Scientist: This site mixes greasy helix faces, an aromatic loop and charged side chains, so a binder has to cover nonpolar surface without stranding polar groups away from water. It belongs to an AraC-like DNA-binding protein from Flavobacteriales.

The target sequence is MALLFTSWFVLKALKYPEFFRGVDPQLQLINDFKNKTEPKTRSEGKQNIDNSNVNLQIELLNTYMTEKKPYLDPALTMQSLATQMNMPTRELSILINSNMKQHFFDFVNTYRIENAMELLKKHSKKDSTVLEILYQVGFNSKSSFNTAFKKHTALTPTEYRNTFYKTD

The starting minibinder is DFLELHKVEMEIIEHYFRTRREVNRAVAKIQRTKDGAERKRLIRELLELMENGQKKMKRLFKKHAYVMHRIANQ

The predicted pose of the binder on its target:
């Protein structure tokens, strides 16, 4: 009976595994205590190590966004992206908001807009409409797409495509 | 059957720690590798390792839930 409870407790802790940090509930608790009680002078050495790990996390995140294109899902959230990245939602939030200094939807929409720019360059008005392209890259409304596109490029989607095609 | 449940639980624990060791090893190798094509290759391999680890973990938890449901309905 005690062994089944112990196995159930361990499995509950492992239900959402976070492989990148090598999450161990015991190590996480010890790390939290150290952060509250550590002397100020040690933080400089830890900050240099943390910056190296942060840079790797940013590289992993940007590579994942480029290769797996999770932004194509219009329902993508901070939580769902963190699950895909095998990391805690709080850590992904800190990474994007604090370390990269970006709002989550601005971060995601940058990838969506860059993909849309590629599609607008490749496909003329005859091949694909702007409406088809915005849904293809993960937007669910024309209004949000046009706002994000103009924020990113300073042009409307139609103006941007016209720079590659003549209006004969 | 409690024997099947125990086997699935041990498989989950073994898979978790094996995957964690492999991830830690891959991270250490990336941290020693300068920017370039080799580092980018290692980062893609790490992403695949984590994705494959998560997929197997999801299958094992589904198996665990099935066995638990079967036991609860006996």
């Amino acid at each position: 009976m005690a062994l089944l409870f112990t196995s159930w407790f361990v499995l509950k802790a492992l239900k959402y595994p976070e492989f990148f940090r090598g999450v161990d509930p015991q190590l996480q608790l010890i790390n939290d205590f150290k952060n509250k009680t550590e002397p100020k002078t040690r933080s400089e050495g830890k900050q240099n190590i943390d910056n190296s790990n942060v840079n790797l996390q940013i590289e992993l995140l940007n590579t994942y966004m480029t290769e797996k294109k999770p932004y194509l899902d219009p329902a993508l959230t901070m939580q769902s992206l963190a699950t895909q990245m095998n990391m805690p939602t709080r850590e992904l939030s800190i990474l994007i908001n604090s370390n990269m200094k970006q709002h989550f939807f601005d971060f995601v929409n940058t990838y969506r807009i860059e993909n849309a720019m590629e599609l607008l360059k490749k496909h003329s008005k005859k091949d694909s409409t702007v409406l088809e392209i915005l849904y293809q890259v993960g937007f669910n409304s024309k209004s949000s797409f046009n706002t994000a596109f103009k924020k990113h490029t300073a042009l409307t989607p139609t103006e941007y495509r016209n720079t590659f095609y003549k209006t004969d | 059957d409690f024997l099947e449940l125990h086997k699935v639980e041990m498989e989950i624990i073994e898979h978790y720690f094996r995957t964690r060791r492999e991830v830690n090893r891959a991270v250490a190798k990336i941290q020693r590798t300068k920017d370039g094509a080799e580092r980018k290759r290692l980062i893609r391999e790490l992403l695949e390792l984590m994705e494959n680890g998560q997929k197997k973990m999801k299958r094992l938890f589904k198996k665990h839930a099935y066995v638990m449901h079967r036991i609860a309905n006996q």

Colleague: Every structure and every effect on binding here comes from computation, not measurement. The binder presents two helices, the first running from target L4 and L11 past the F19 loop to L56, the second along target L60, T63 and Y64 and back to L14.

Scientist: What is the predicted effect on affinity of the binder substitutions L46H and Q54K?

Colleague: Predicted affinity falls sharply. Binder L46 rests against target L60, and binder Q54 against target N86, whereas the variant has no reliable placement. A polar histidine may be a poor partner for leucine, but either substitution could be responsible.

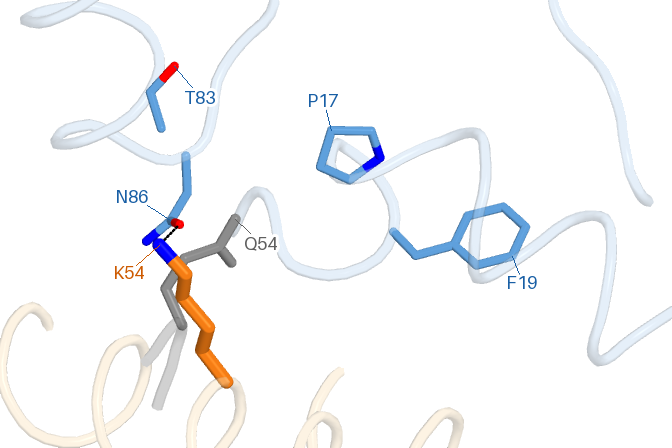
Binder Q54K near target P17, F19, T83 and N86, with the old side chain gray, the new one orange and target residues blue. The close-ups each come from a single predicted structure, whose polar contacts are dashed; the description keeps to bonds found in a majority of the models.

Scientist: Would G53A with F61E be a step backward?

Colleague: No, a predicted step forward, and this variant becomes the incumbent. On the second helix, G53 hardly reaches target F19, while alanine's methyl group settles against it. Binder F61 touches target L11, L14 and K15; glutamate keeps only L14. Binder Q54 also gains a hydrogen bond to the backbone of target T83. Alanine may fill a gap and steady the helix, though the credit belongs to the pair.

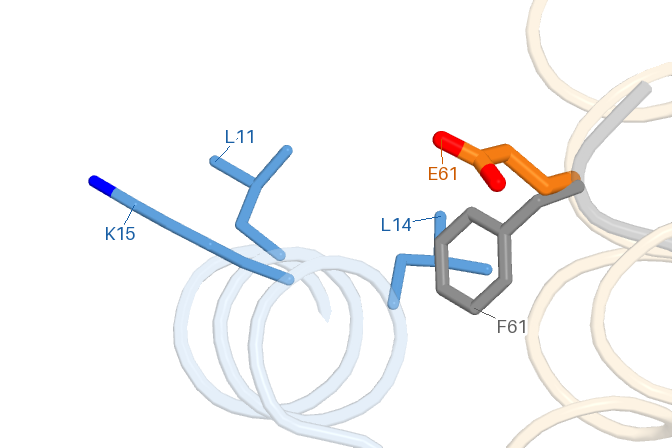
Binder F61E with target L11, L14 and K15.

Scientist: Would Q31N strengthen the modelled grip?

Colleague: No, it is predicted to weaken it. Binder Q31, late in the first helix, hydrogen-bonds to target S52. Asparagine, one carbon shorter, finds no lasting partner, perhaps for lack of reach, and binder A53 loses target F19.

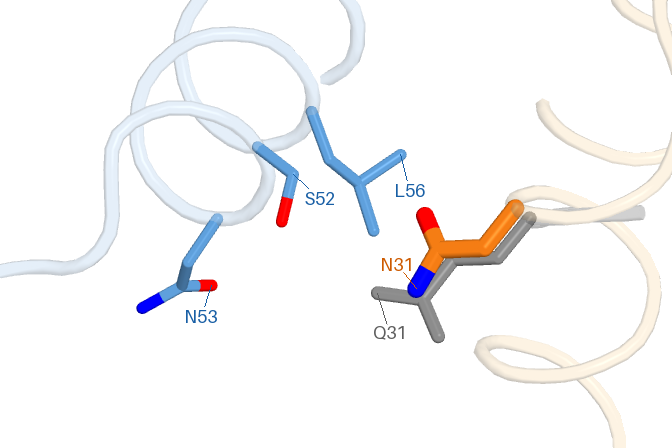
Binder Q31N with target S52, N53 and L56.

Scientist: Would E9W with H64V disrupt binding?

Colleague: Yes, predicted binding suffers. Binder E9 touches target V10, and tryptophan adds target L11 and a hydrogen bond to S7. Across on the second helix, H64 leans on target L14, which valine fails to hold. The extra aromatic contact does not translate into an overall gain.

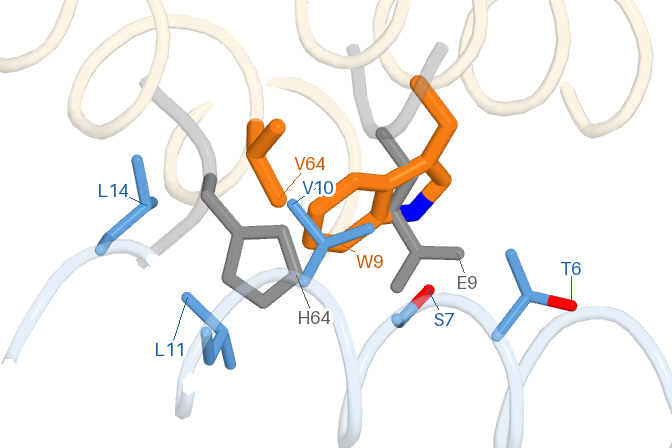
Binder E9W and H64V with target T6, S7, V10, L11 and L14.

Scientist: Suppose M57W were present. Would this be a poorer binder?

Colleague: Yes, a poorer one by prediction. Binder M57 lies against target L14 and F19. Tryptophan touches A13 and L14 but gives up F19, as does binder Y16. A flexible chain probably fits here better than a broad, rigid ring.

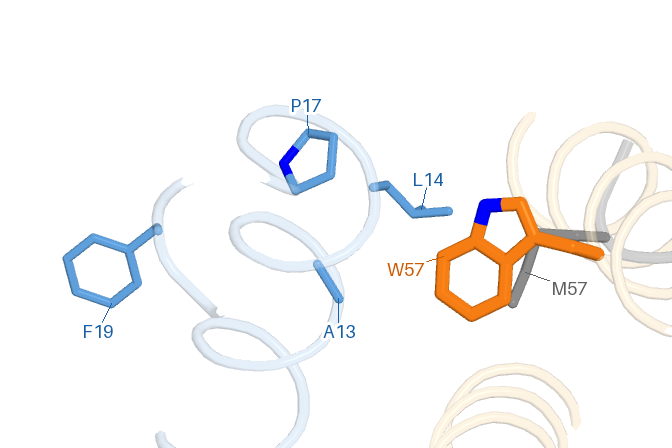
Binder M57W with target A13, L14, P17 and F19.

Scientist: Could M50R weaken the interaction?

Colleague: Yes, the prediction is that it does. Binder M50 nestles against target F20 and N86. Arginine hydrogen-bonds to the backbone of target F20 and M85, but the N86 contact goes, along with the salt bridge from binder E51 to target K68. Those new bonds may not repay the cost of moving a charge out of water.

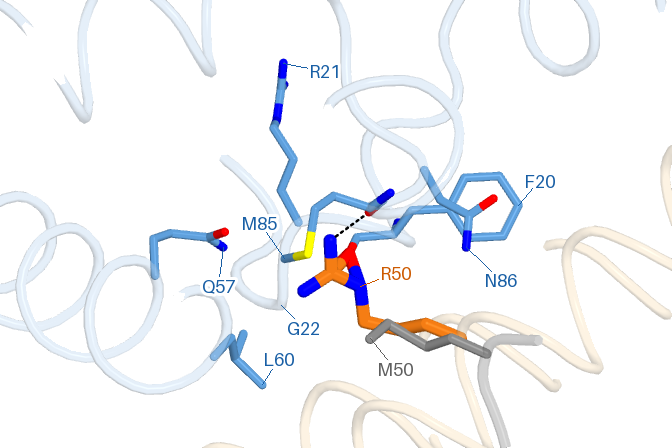
Binder M50R with target F20, R21, M85, N86 and their neighbours.

Scientist: How do F17H and R39W together affect predicted affinity?

Colleague: It drops steeply. Binder F17 meets target F9, and binder R39 forms a salt bridge with target E59. The variant makes one side chain more polar and strips the other of its charge. No dependable complex emerges, so the two effects cannot be separated.

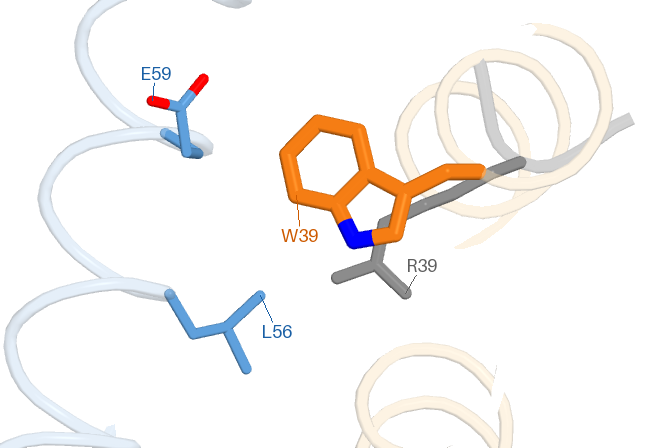
Binder R39W with target L56 and E59.

Scientist: Would V27T with E61L set the binder back?

Colleague: Yes, modelled binding worsens. Binder V27 touches target F20 and L56, and threonine retains only L56. At binder position 61, leucine contacts target L14 just as glutamate does. Binder I12 loses that same L14, but this variant alone cannot assign blame.

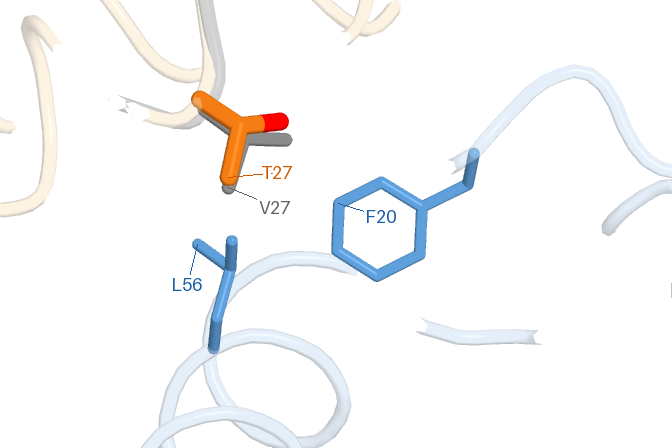
Binder V27T with target F20 and L56.

Scientist: Would V27T alone tighten the grip?

Colleague: Yes, predicted binding strengthens, giving a new incumbent. Threonine, shaped like valine but bearing a hydroxyl, again keeps target L56 and releases F20, while binder Y16 picks up target P17. These contacts do not clearly explain the gain. The comparison does implicate E61L in the previous loss, at least alongside T27.

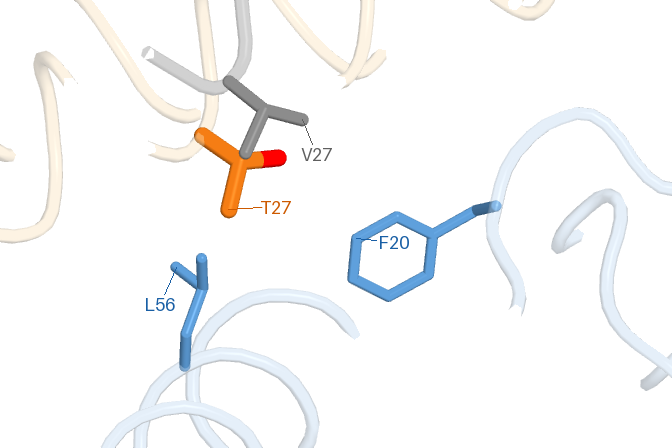
Binder V27T beside target F20 and L56.

Scientist: Would I12H with I43K disrupt the modelled interaction?

Colleague: Yes, predicted binding is badly disrupted. Binder I12 covers target V10 and L14, and binder I43 sits among target L56, E59, L60 and T63. The variant finds no convincing pose. Lysine could in principle pair with E59, but both substitutions put polar groups against greasy surfaces, and either may be costly.

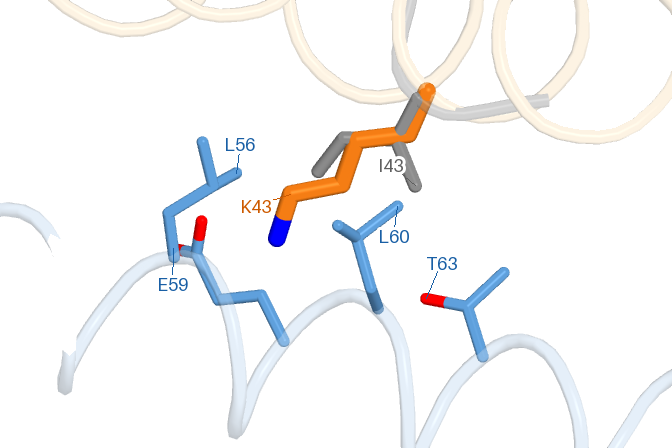
Binder I43K, laid onto the earlier design's pose, with target L56, E59, L60 and T63.

Scientist: Suppose the binder carried A53D. Would it be poorer?

Colleague: Yes, far poorer in the prediction. Aspartate trades alanine's contact with target F19 for a salt bridge to target R21, and binder Y16 and T19 lose F19 too. A carboxylate beside that ring seems to unsettle the whole nonpolar cluster.

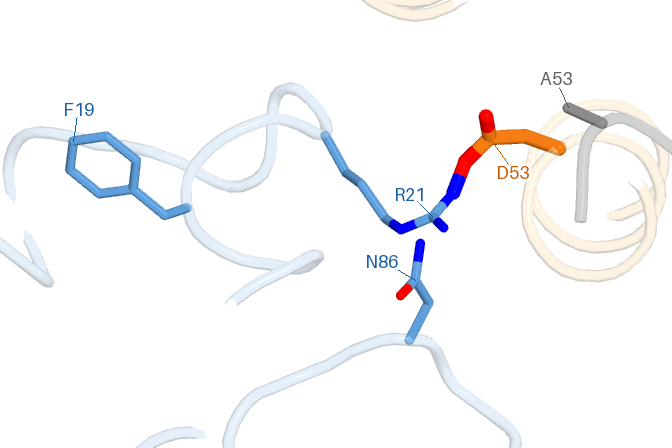
Binder A53D with target F19, R21 and N86.

Scientist: Could Q31Y with R44H weaken the interaction?

Colleague: Yes, a large weakening is expected. Binder Q31 now only grazes the target, whereas tyrosine contacts target V23, S52, N53 and L56, hydrogen-bonding to N53. Binder R44's salt bridge with target E67 becomes a hydrogen bond from histidine. The lost charge pairing may matter, but so may tyrosine's bulk.

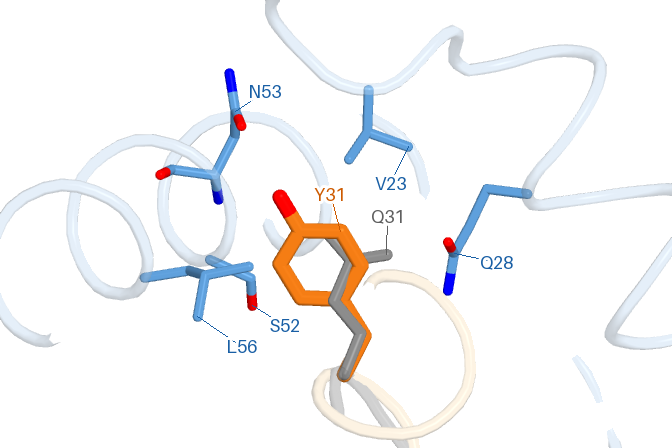
Binder Q31Y, with the old binder laid onto the new pose, near target V23, Q28, S52, N53 and L56.

Scientist: What do Q31S and H64V do to affinity?

Colleague: Computed affinity decreases greatly. Serine makes no persistent contact where glutamine skims target S52, N53 and L56. Binder H64 touches target V10 and L14, while valine merely brushes S7. The binder shifts, and its Y16 and T19 leave target F19. Both variants containing H64V fare worse, though neither isolates it.

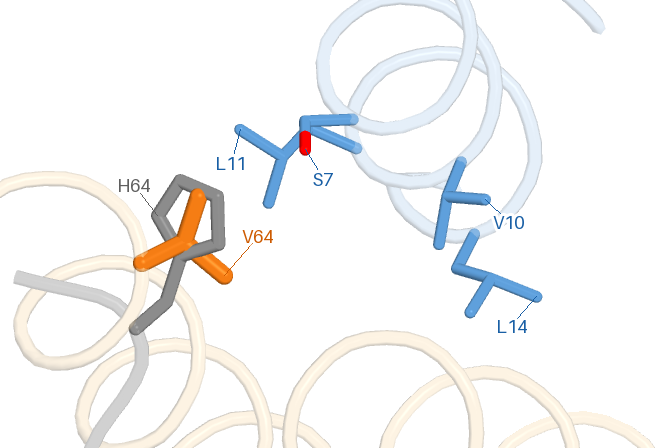
Binder H64V with target S7, V10, L11 and L14.

Scientist: Would R20F be a step backward?

Colleague: Yes, a large one for predicted binding. Binder R20 lies along target F19 and hydrogen-bonds to its backbone. Phenylalanine cannot donate that bond and instead meets target V23, D24 and P25. Arginine probably helps hold the loop in a way the ring cannot.

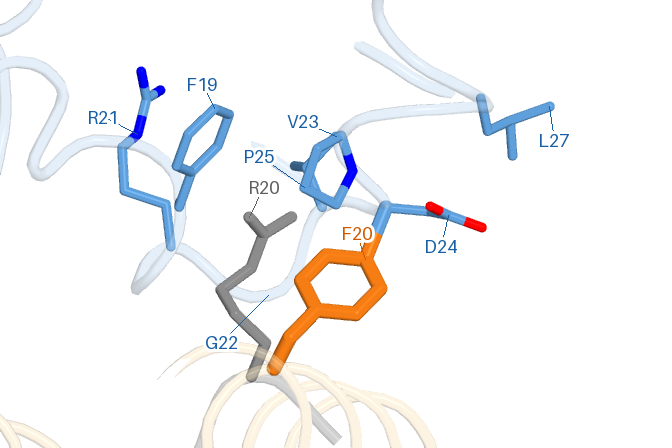
Binder R20F with target F19, R21, V23, D24, P25 and nearby residues.

Scientist: Would V23A in the binder strengthen its hold?

Colleague: No, the modelled hold loosens. This valine touches target F19 and F20, and alanine keeps neither, presumably being too short. Binder M57 also loses F19.

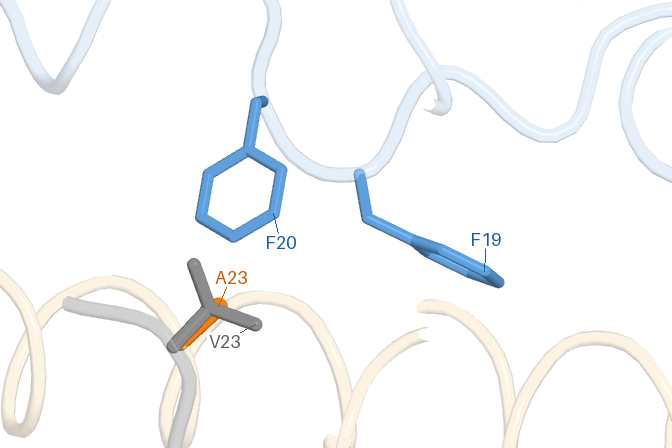
Binder V23A with target F19 and F20.

Scientist: Would E9M with D35E disrupt binding?

Colleague: No, predicted binding looks undisturbed, and the incumbent stays. Methionine extends binder E9's contact with target V10 to T6 and S7. In the binder's connecting loop, glutamate leaves a negative charge near target E59, just as D35 does, so any repulsion likely remains.

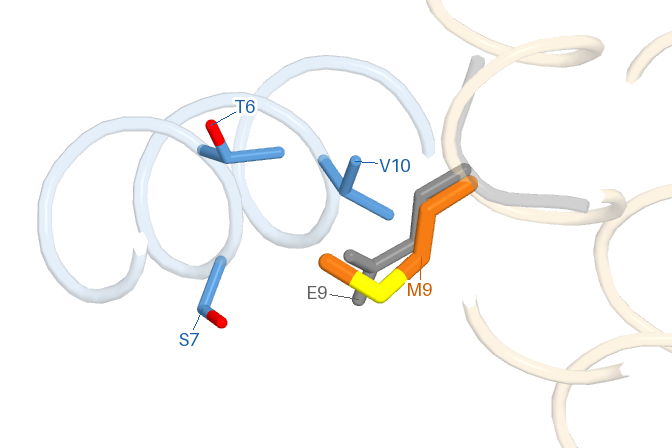
Binder E9M with target T6, S7 and V10.

Scientist: Suppose I12V were present. Would the binder be poorer?

Colleague: No, it is predicted to be better, and it becomes the incumbent. Valine, one carbon smaller, keeps isoleucine's contacts with target V10 and L14. Binder M57 gains target P17 as binder Y16 releases it, and binder Q54 loses its hydrogen bond to target T83. The trim may let the helices settle more comfortably, though the contacts leave that uncertain.

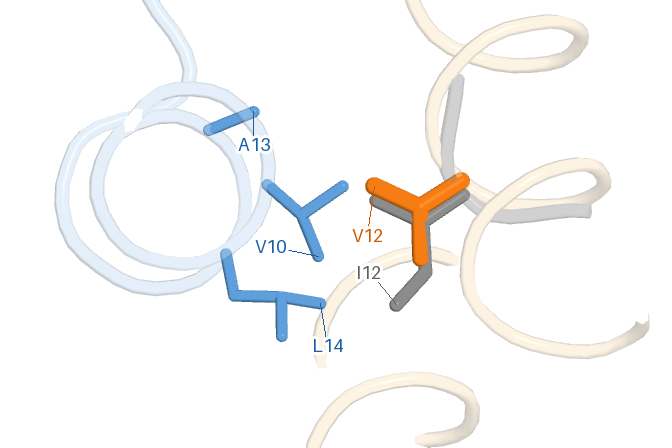
Binder I12V with target V10, A13 and L14.

Scientist: Which design comes out best overall?

Colleague: The one carrying G53A, F61E, V27T and I12V. It is predicted to bind far better than the start, with a confidently modelled interface.

Its sequence is DFLELHKVEMEVIEHYFRTRREVNRATAKIQRTKDGAERKRLIRELLELMENAQKKMKRLEKKHAYVMHRIANQ

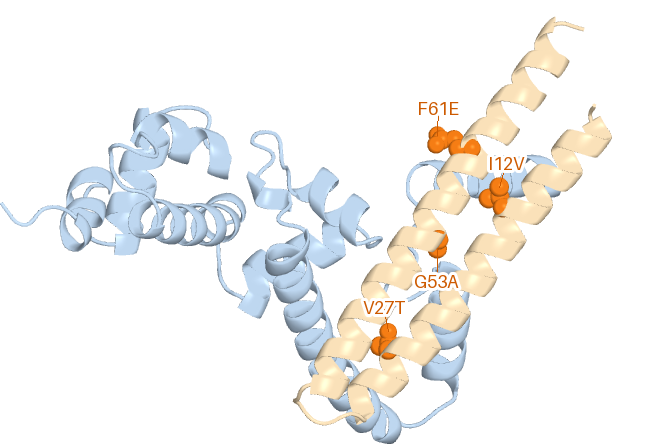
The final complex, with the target pale blue, the binder pale orange and side chains that differ from the start as orange spheres.

Scientist: So what does this target want from a binder?

Colleague: The predictions favor a close, largely nonpolar fit around target F19 and F20: alanine at binder position 53, valine at 23, flexible methionines at 50 and 57, and Y16 alongside. Binder R20 adds a hydrogen bond to the loop's backbone and, in the final design, a salt bridge to target D24.

On one side, target F9, V10 and L14 meet binder V12, I13, F17 and H64, with valine preferred to isoleucine at 12 and glutamate to leucine at 61. On the other, target L56 and L60 take binder T27, I30, I43, L46 and L47, and glutamine does better than asparagine at nearby position 31. Binder R39, R44 and E51 pair with target E59, E67 and K68, though none is varied alone.

The predictions argue against charge at binder positions 50 and 53, aromatic rings at 20 and 57, and shrinking 23 to alanine. An added salt bridge or a broader contact appears to be a poor bargain when it costs the fit around target F19 and F20.